User: The target is an ASCH domain-containing protein from Rhodococcus.

Target sequence: MIIEVTEKIVRVRESDDLKRLHAEFSAVPPSAVAANVLVTSGLASAVEGDHILVSASALRELAGQSATTQDWSDSYQKMIDYAAGKGWYNPAADTIRVHIEVATTHHSE

Starting nanobody sequence: QVQLQESGGGLVQTGGSLRLSCKASGRNLGLYRMAWSRQAPGKQREFVASIPWSGGTIYYSGSVKGRFTVSRDNAKETVYLQMNDLKPEDSAVYYCAALRLIAEPGIAEITFYWGRGTQVTVSS

Co-folded model of the target and the binder:
């Protein structure tokens, strides 16, 4: 699953791939406008250096709308449980620490 | 397309109140969720509140819950942010946004339309 952030769009791509999760911005560090887009979407509470703090409930709600598999909700919970075992999930805040990568492909259409 | 015009910012004393307005114009406004965000100097931008244009759940950030109220007037095509018990920490540029969700198999997208922001300054 990929969280793509631009100055006008928050997009979740590959919503059925629950074996990995990262964020893509057009630049690192993210622009002030792109960071505002992400936070205003409600998907993340903060941009912190090389990662974002994603709301686990907000991501479930958004990505779940594009899900194509019957087991998606259970598989999503398994992804959260995996993140918790790695120390990436904060249960008090209900947040996942998600790594930022620079998008290397730009679609012109 | 949706166009947004914000008003109601200004200078206010600690403990005071302000009401921000966001006038939205465009087609199919019922498909949008309206939101307020803010950014103080030297801080990350933060979500404040959101309200769907029609029905549904209103959300607040923890930092404003109980003090701020978002509302809408569909006849005036306007969303409001009532800010009570203001603190110096609430000083920021406040942005209105209109959010449209489109979901397709394997892809969910939120498109943003932005206001220009209005300054709120809370003096001690």
């Amino acid at each position: 699953m990929i969280i793509e952030v631009t100055e006008k769009i928050v997009r979740v791509r590959e919503s059925d791939d629950l074996k990995r999760l990262h964020a893509e911005f057009s630049a690192v560090p993210p622009s002030a406008v792109a960071a505002n887009v992400l936070v205003t979407s409600g998907l993340a509470s903060a941009v912190e250096g090389d990662h974002i703090l994603v709301s686990a409930s907000a991501l479930r709600e958004l990505a779940g709308q594009s899900a194509t598999t019957q087991d998606w909700s259970d598989s999503y919970q398994k992804m959260i449980d995996y993140a918790a075992g790695k120390g990436w999930y904060n249960p008090a805040a209900d947040t996942i620490r998600v790594h930022i990568e620079v998008a290397t492909t730009h679609h012109s259409e | 397309q949706v166009q947004l015009q914000e008003s109601g910012g200004g200078l206010v004393q600690t403990g005071g109140s302000l009401r921000l307005s966001c006038k939205a114009s465009g087609r199919n406004l019922g498909l949008y969720r309206m939101a307020w965000s803010r950014q103080a100097p030297g801080k990350q931008r933060e979500f404040v509140a959101s309200i769907p244009w029609s029905g549904g759940t209103i959300y607040y950030s923890g930092s404003v819950k109980g003090r701020f109220t978002v509302s809408r007037d569909n006849a005036k095509e306007t969303v409001y942010l009532q800010m009570n018990d203001l603190k110096p920490e609430d000083s920021a540029v406040y942005y209105c946004a209109a959010l449209r969700l489109i979901a397709e198999p394997g892809i969910a997208e939120i498109t943003f339309y932005w206001g220009r922001g209005t300054q709120v300054t809370v003096s001690s």

All the structures and binding outcomes here come from computation, and none is measured.

With residues numbered sequentially along each chain, does the nanobody's E104T/P105Q mutant show enhanced affinity over the starting design, our reference?

Model: No, predicted affinity is comparable. Both positions lie in CDR3. Thr104 only grazes target Ser66, as the glutamate does. Gln105 rests against target Thr68, which the proline merely brushes, but this brings no clear benefit and the reference stays.

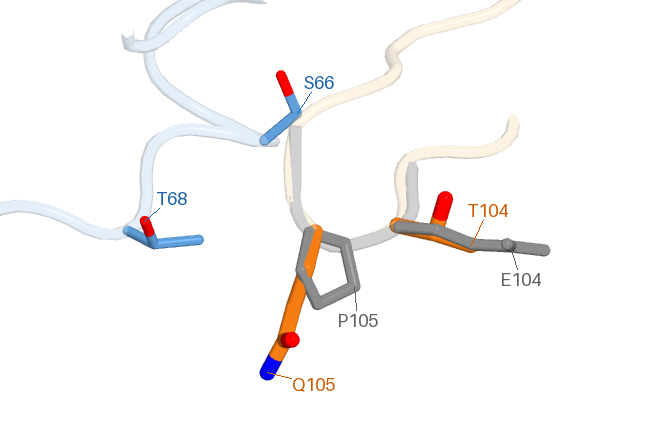
E104T and P105Q, with old side chains in gray, new ones in orange, and target Ser66 and Thr68 in blue. Throughout, dashed lines are the polar contacts of just the one model drawn; the discussion ignores those that don't recur across predictions.

User: Rank A103L against the reference: which binds the target more strongly?

Model: The mutant is predicted to be stronger. Both side chains lie against Gln65 on a target helix, and the larger leucine probably covers more of it. Elsewhere, binder Ile107 gains contact with target Arg13, while framework Ser37 loses its hydrogen bond to target Asn36. A103L is carried forward.

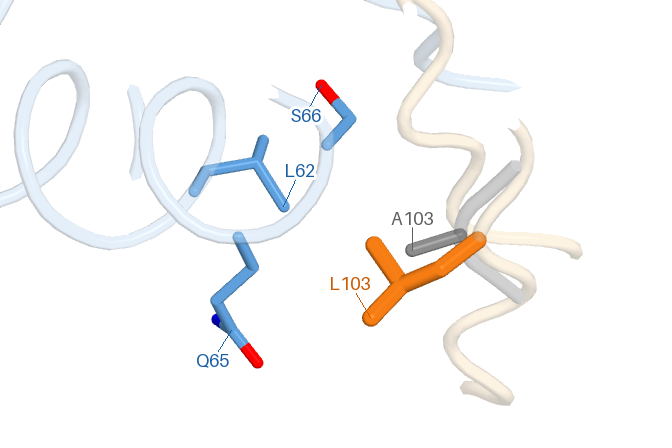
A103L beside target Leu62, Gln65 and Ser66.

User: Does E104D leave the binder's affinity intact?

Model: Yes, modelled affinity is intact. The shorter acid skims target Ser66 just as glutamate does, suggesting that this side chain contributes little. Binder Ser37 recovers its hydrogen bond to target Asn36 without evident advantage, and the reference keeps Glu104.

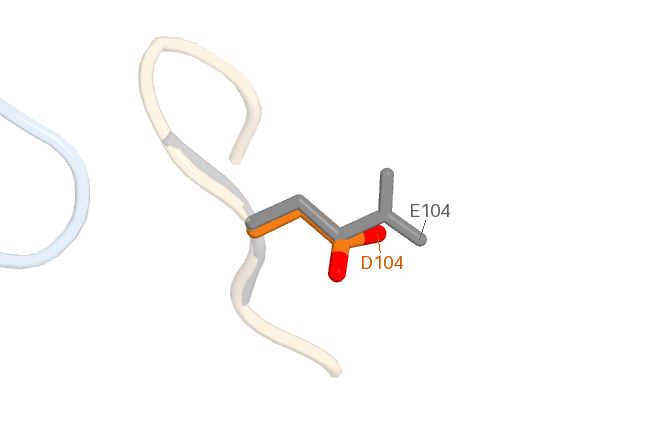
E104D, with no target residue near enough to draw.

User: Does L99E/I107Q bind less well than the reference?

Model: Yes, it is predicted to bind less well and is set aside. In CDR3, Leu99 lightly touches target Thr40 and Ser41, whereas Glu99 brushes only Thr40. Gln107 keeps isoleucine's contacts with target Arg11 and Arg13. Losing hydrophobic surface may be the cost, but these similar contacts do not reveal which substitution matters.

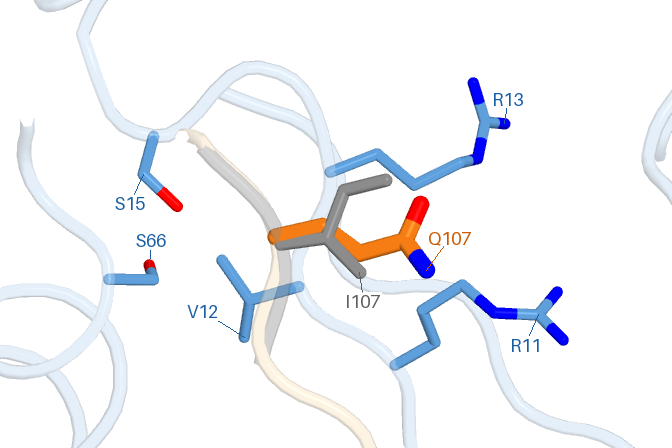
I107Q near target Arg11, Val12 and Arg13.

User: Does L101Q/G106L show enhanced affinity over the reference?

Model: No, predicted affinity is diminished. Binder Gly106 forms backbone hydrogen bonds with target Glu14, Ser15 and Ser66, and Leu106 trades them all for a bond to Gln65. Binder Gln101 engages target Leu62 and Gln65 more closely than leucine does, but the binder's Leu103 and Ile107 lose their packing. CDR3 seems to rearrange, perhaps because leucine fits poorly at 106, although the pair leaves that unproven. Neither substitution is kept.

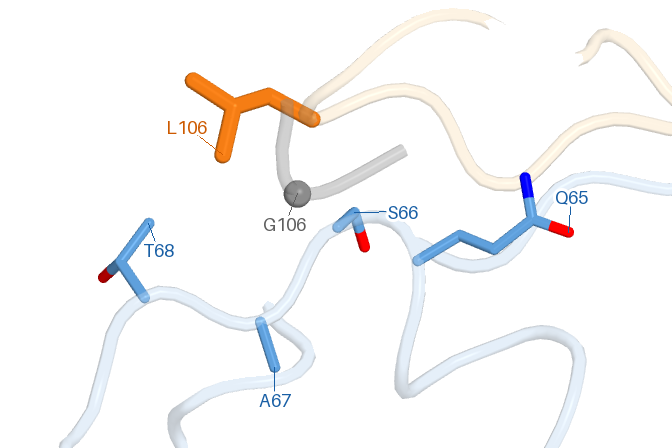
G106L near target Gln65, Ser66 and Thr68, with the old binder laid onto the new pose.

User: Which binds more strongly, L101Y/A108V or the reference?

Model: The mutant comes out stronger in the prediction. Binder Tyr101 settles against target Leu62, which Leu101 hardly reaches. Binder Val108 retains alanine's backbone bond to target Val12 and its contact with Leu62, and adds Ser66. Framework Trp114 also picks up target Asn36. The two larger side chains plausibly fill space along the helix, though their shares cannot be separated. Both join the reference.

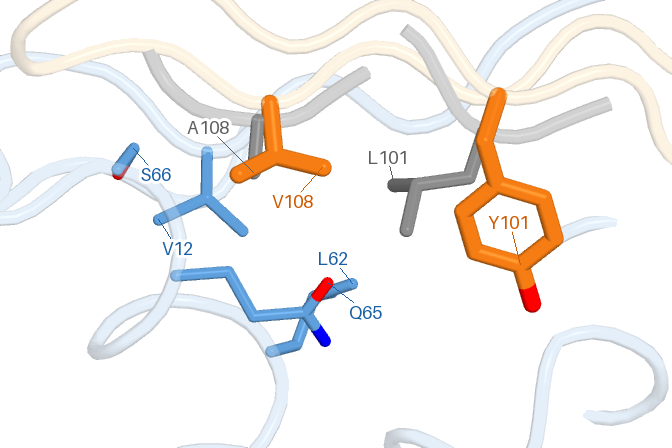
L101Y and A108V with target Val12, Leu62, Gln65 and Ser66.

User: Is affinity intact after G106N?

Model: Yes, it is expected to hold. Binder Asn106 preserves glycine's backbone bonds to target Glu14, Ser15 and Ser66, and adds side-chain hydrogen bonds to Ser15 and Asp16. Asparagine can adopt backbone shapes common for glycine and awkward for leucine, which may explain the tolerance. Its extra bonds may simply replace bonds to water. Gly106 stays.

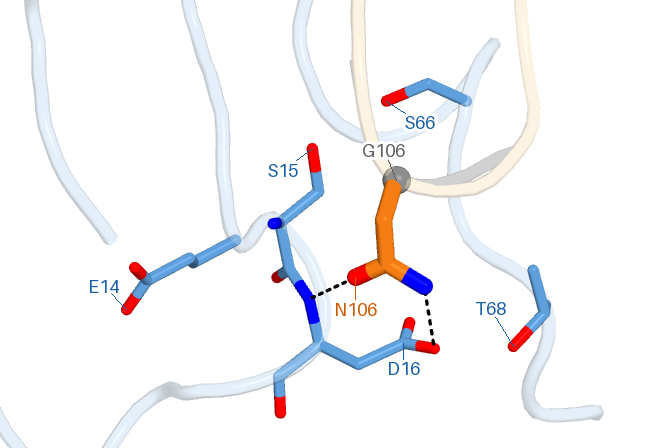
G106N beside target Glu14, Ser15, Asp16 and Ser66.

User: Does the F112R mutant bind less well than the reference?

Model: Yes, far less well, according to the prediction. Phe112 in CDR3 sits between a target strand and helix, touching Lys8, Val10, Val37, Thr40 and Ser41, with a backbone bond to Lys8. The mutant cannot be placed reliably on the target, so its contacts are unknown. A charge probably suits this valine-lined site poorly, and Phe112 is retained.

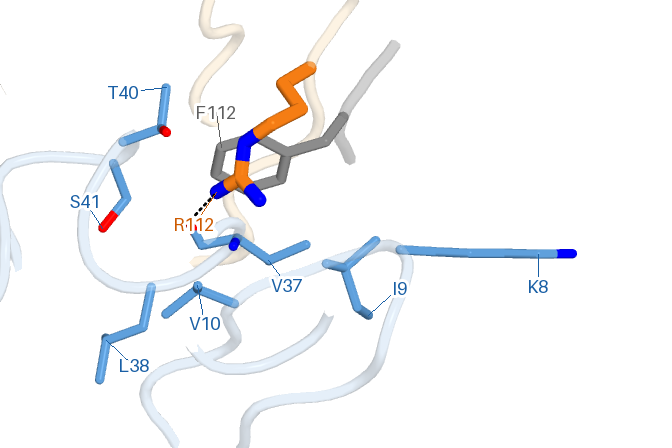
F112R with target Lys8, Val10, Val37 and Thr40.

User: How does M34I rank against the reference?

Model: The mutant is predicted to bind more strongly and becomes the reference. Neither methionine nor isoleucine at this CDR1 position makes a lasting contact with the target, so contacts do not explain the gain. This residue usually points into the nanobody core, making an indirect effect on the fold possible.

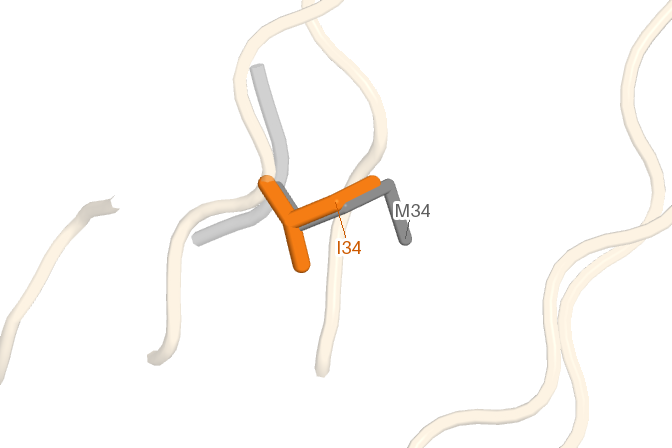
M34I, with no target residue within drawing range.

User: Does L103N/F112W leave affinity intact?

Model: No, computed affinity drops sharply. Binder Leu103 lies against target Gln65 and Ser66, whereas Asn103 scarcely meets Gln65. Binder Trp112 still touches target Lys8, Ile9, Val10 and Val37, but loses Thr40, Ser41 and the backbone bond to Lys8. Two parts of the interface change together, so this mutant alone cannot apportion the loss. Both substitutions are dropped.

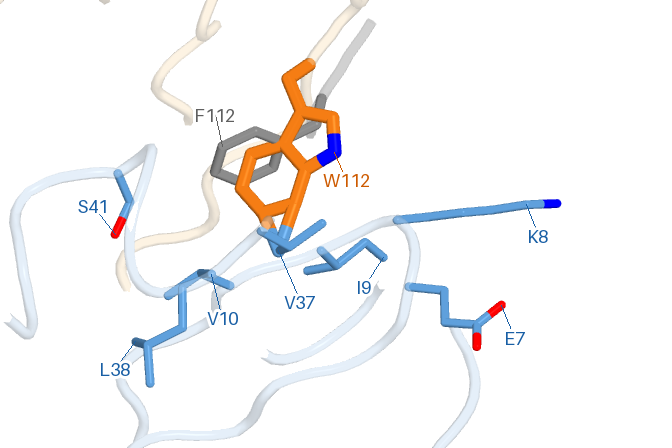
F112W among target Lys8, Ile9, Val10 and Val37.

User: Is V108K/T111I a weaker binder than the reference?

Model: Yes, it is predicted to be much weaker. Binder Lys108 keeps the backbone bond to target Val12 and the contacts with Leu62 and Ser66, and also reaches Gln65. However, binder Gly106 loses its backbone pairing with target Glu14 and Ser15. Position 111 only grazes target Lys8 and Ile9 in either form. A long, charged lysine disturbing the loop is the likelier cause, though it is not isolated. The reference stands.

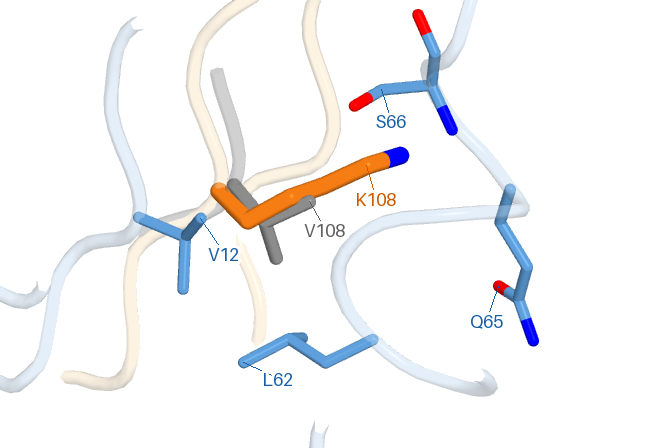
V108K with target Val12, Leu62, Gln65 and Ser66.

User: Does Y101W show enhanced affinity over the reference?

Model: No, modelled affinity is diminished. Binder Trp101 touches target Gln65 as well as Leu62, while binder Val108 shifts its packing from target Ser66 to Val12. These contacts do not clearly explain the decline, though the double ring may fit the helix less comfortably. Tyr101 remains.

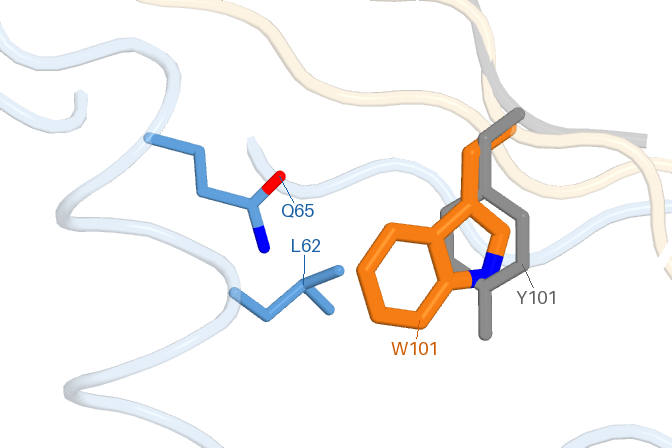
Y101W beside target Leu62 and Gln65.

User: Between I107R and the reference, which binds more strongly?

Model: Neither; their predictions look equivalent. Binder Ile107 lies against target Arg11 and Arg13. Arginine keeps only Arg11 of the two, bringing like charges together, but forms a salt bridge with the target's C-terminal Glu109. Attraction and repulsion may roughly cancel, and Ile107 stays.

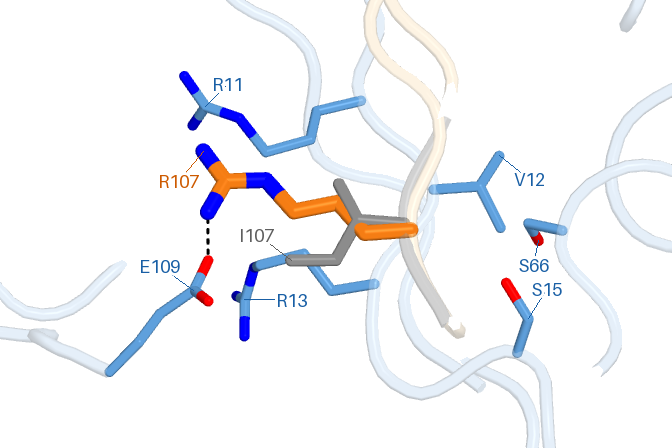
I107R with target Arg11, Arg13 and Glu109.

User: Does Y59N preserve the binder's affinity?

Model: Yes, predicted affinity is intact. Tyr59 in CDR2 hydrogen-bonds to target Glu61, while the shorter asparagine has no persistent target contact. Framework Phe47 gains contact with target Val39. The hydrogen bond therefore seems dispensable or easily compensated, and the reference is unchanged.

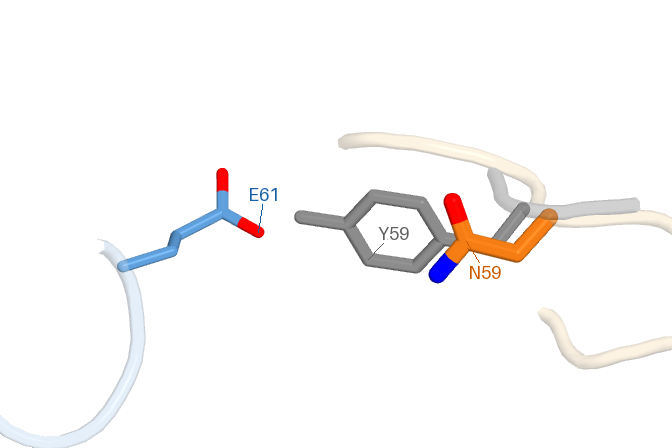
Y59N with target Glu61.

User: Does L99D/I107G bind less well than the reference?

Model: Yes, it is expected to bind far less well. Binder Asp99 loses leucine's light touch on target Thr40 and Ser41. Binder Gly107 makes a backbone hydrogen bond to target Ser66 but has no side chain to cover Arg11 and Arg13, and the binder's Leu103 and Val108 lose their packing against Ser66. Lost surface, a looser loop and the new acid could all contribute. Neither substitution is kept.

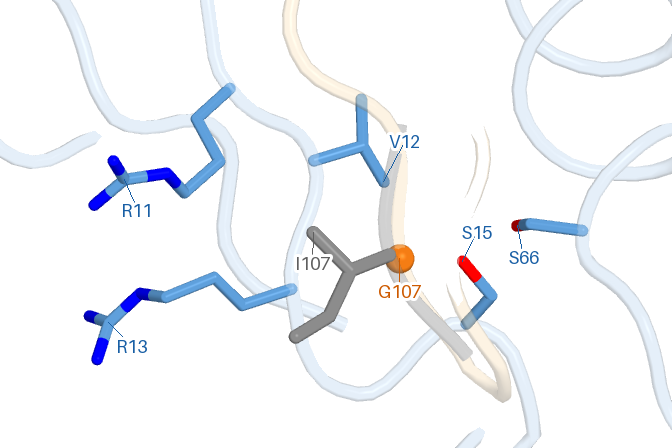
I107G near target Arg11, Arg13 and Ser66.

User: Does A35E/Y59F enhance affinity over the reference?

Model: No, predicted affinity is greatly diminished, and the pair is discarded. Position 35 in CDR1 just brushes target Thr40 before and after. Binder Phe59 lacks the hydroxyl that bonds to target Glu61, and framework Trp114 loses contact with target Asn36. Since Y59N gives up the same hydrogen bond harmlessly, suspicion falls on Glu35, perhaps a charge in a cramped spot, but the contacts do not establish this.

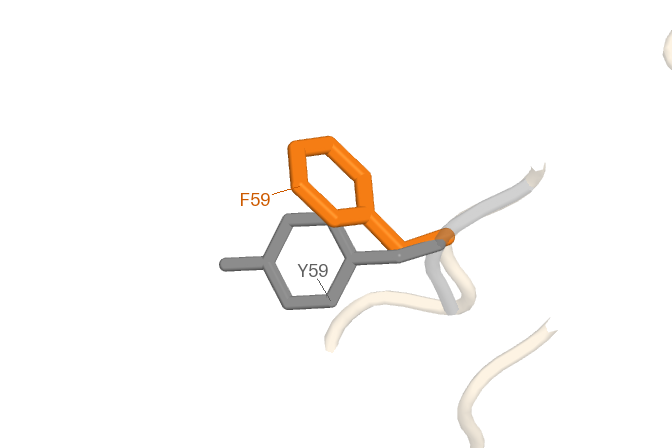
Y59F, with the old binder laid onto the new pose and no target residue close enough to show.

User: Rank E104V against the reference: which is stronger?

Model: Neither; they are modelled as about equal. Valine makes the same glancing contact with target Ser66 as glutamate, aspartate and threonine do. Charge seems to matter little at this binder position, and Glu104 stays.

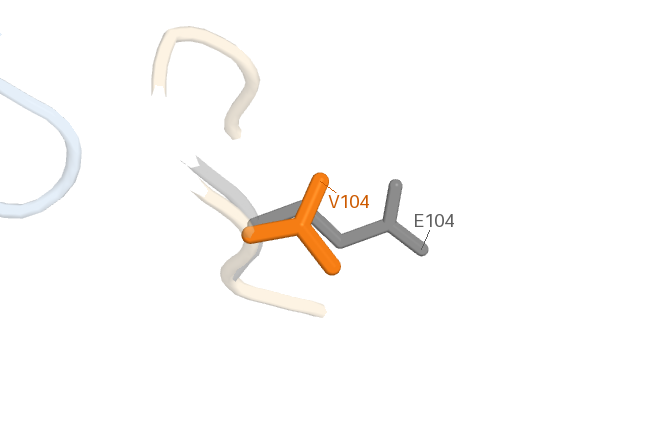
E104V, with no target residue near enough to appear.

User: Does F112W on its own leave affinity intact?

Model: No, predicted affinity falls steeply, even without L103N. Binder Trp112 again keeps target Lys8, Ile9, Val10 and Val37 while losing Thr40, Ser41 and the backbone bond to Lys8. The indole is probably too bulky to seat itself between strand and helix as a single ring does. The reference keeps Phe112.

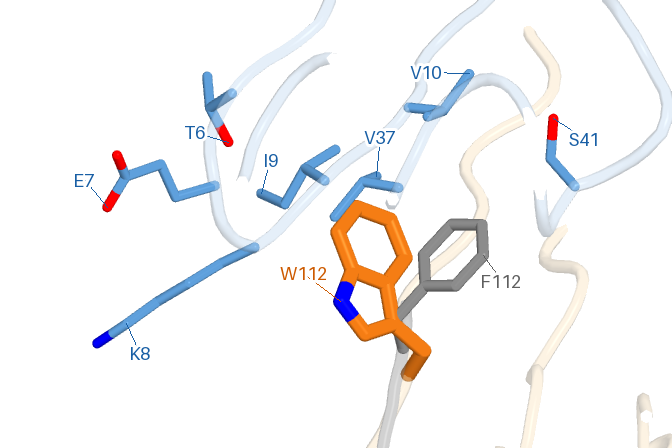
F112W with target Lys8, Val10, Val37 and Ser41.

User: Does F112Y bind less well than the reference?

Model: No, it is predicted to bind about as well. Binder Tyr112 contacts target Ile9, Val10, Val37 and Thr40, and hydrogen-bonds to the Val37 backbone. Like tryptophan, it loses target Ser41 and the backbone bond to Lys8, so those losses need not be costly. Keeping a single ring against Thr40 and adding a hydrogen bond may make the difference. With no clear gain, Phe112 stays.

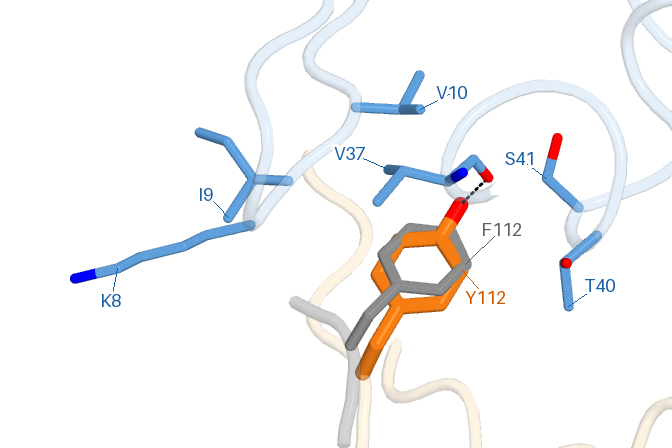
F112Y among target Ile9, Val10, Val37 and Thr40.

User: Which design is best overall?

Model: It is the reference carrying M34I, L101Y, A103L and A108V. It is predicted to bind far better than the starting nanobody, and its interface is modelled with confidence.

Final sequence: QVQLQESGGGLVQTGGSLRLSCKASGRNLGLYRIAWSRQAPGKQREFVASIPWSGGTIYYSGSVKGRFTVSRDNAKETVYLQMNDLKPEDSAVYYCAALRYILEPGIVEITFYWGRGTQVTVSS

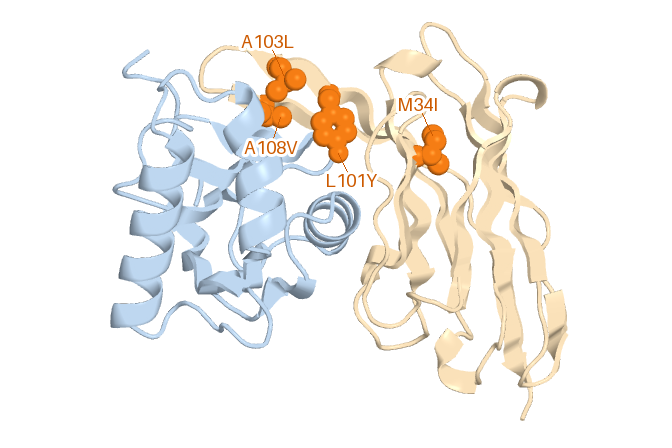
The whole final complex, with the target in pale blue, the binder in pale orange and the side chains changed from the start as orange spheres.

User: What does this target want from a binder?

Model: The predictions favor a CDR3 that pairs its backbone with the target's strand and neighboring loops: binder Gly106 with target Glu14, Ser15 and Ser66, Val108 with Val12, Ile110 with Val10, and Phe112 with Lys8. Along that stretch, binder Ile107 covers target Arg11 and Arg13, and binder Glu109 forms a salt bridge with Arg11.

Against the target helix bearing Leu62, Gln65 and Ser66, they favor moderate hydrophobic bulk: leucine at binder position 103, and tyrosine at 101 together with valine at 108. Position 112 needs a single aromatic ring, either phenylalanine or tyrosine. Position 106 accepts glycine or asparagine, 107 tolerates arginine, and 104 is permissive. Isoleucine at 34 helps without a direct contact.

The predictions argue against arginine or tryptophan at 112 and tryptophan at 101. Leucine at 106, lysine at 108, glycine or glutamine at 107, and acids at 35 or 99 also deserve caution, although each appears only alongside another substitution.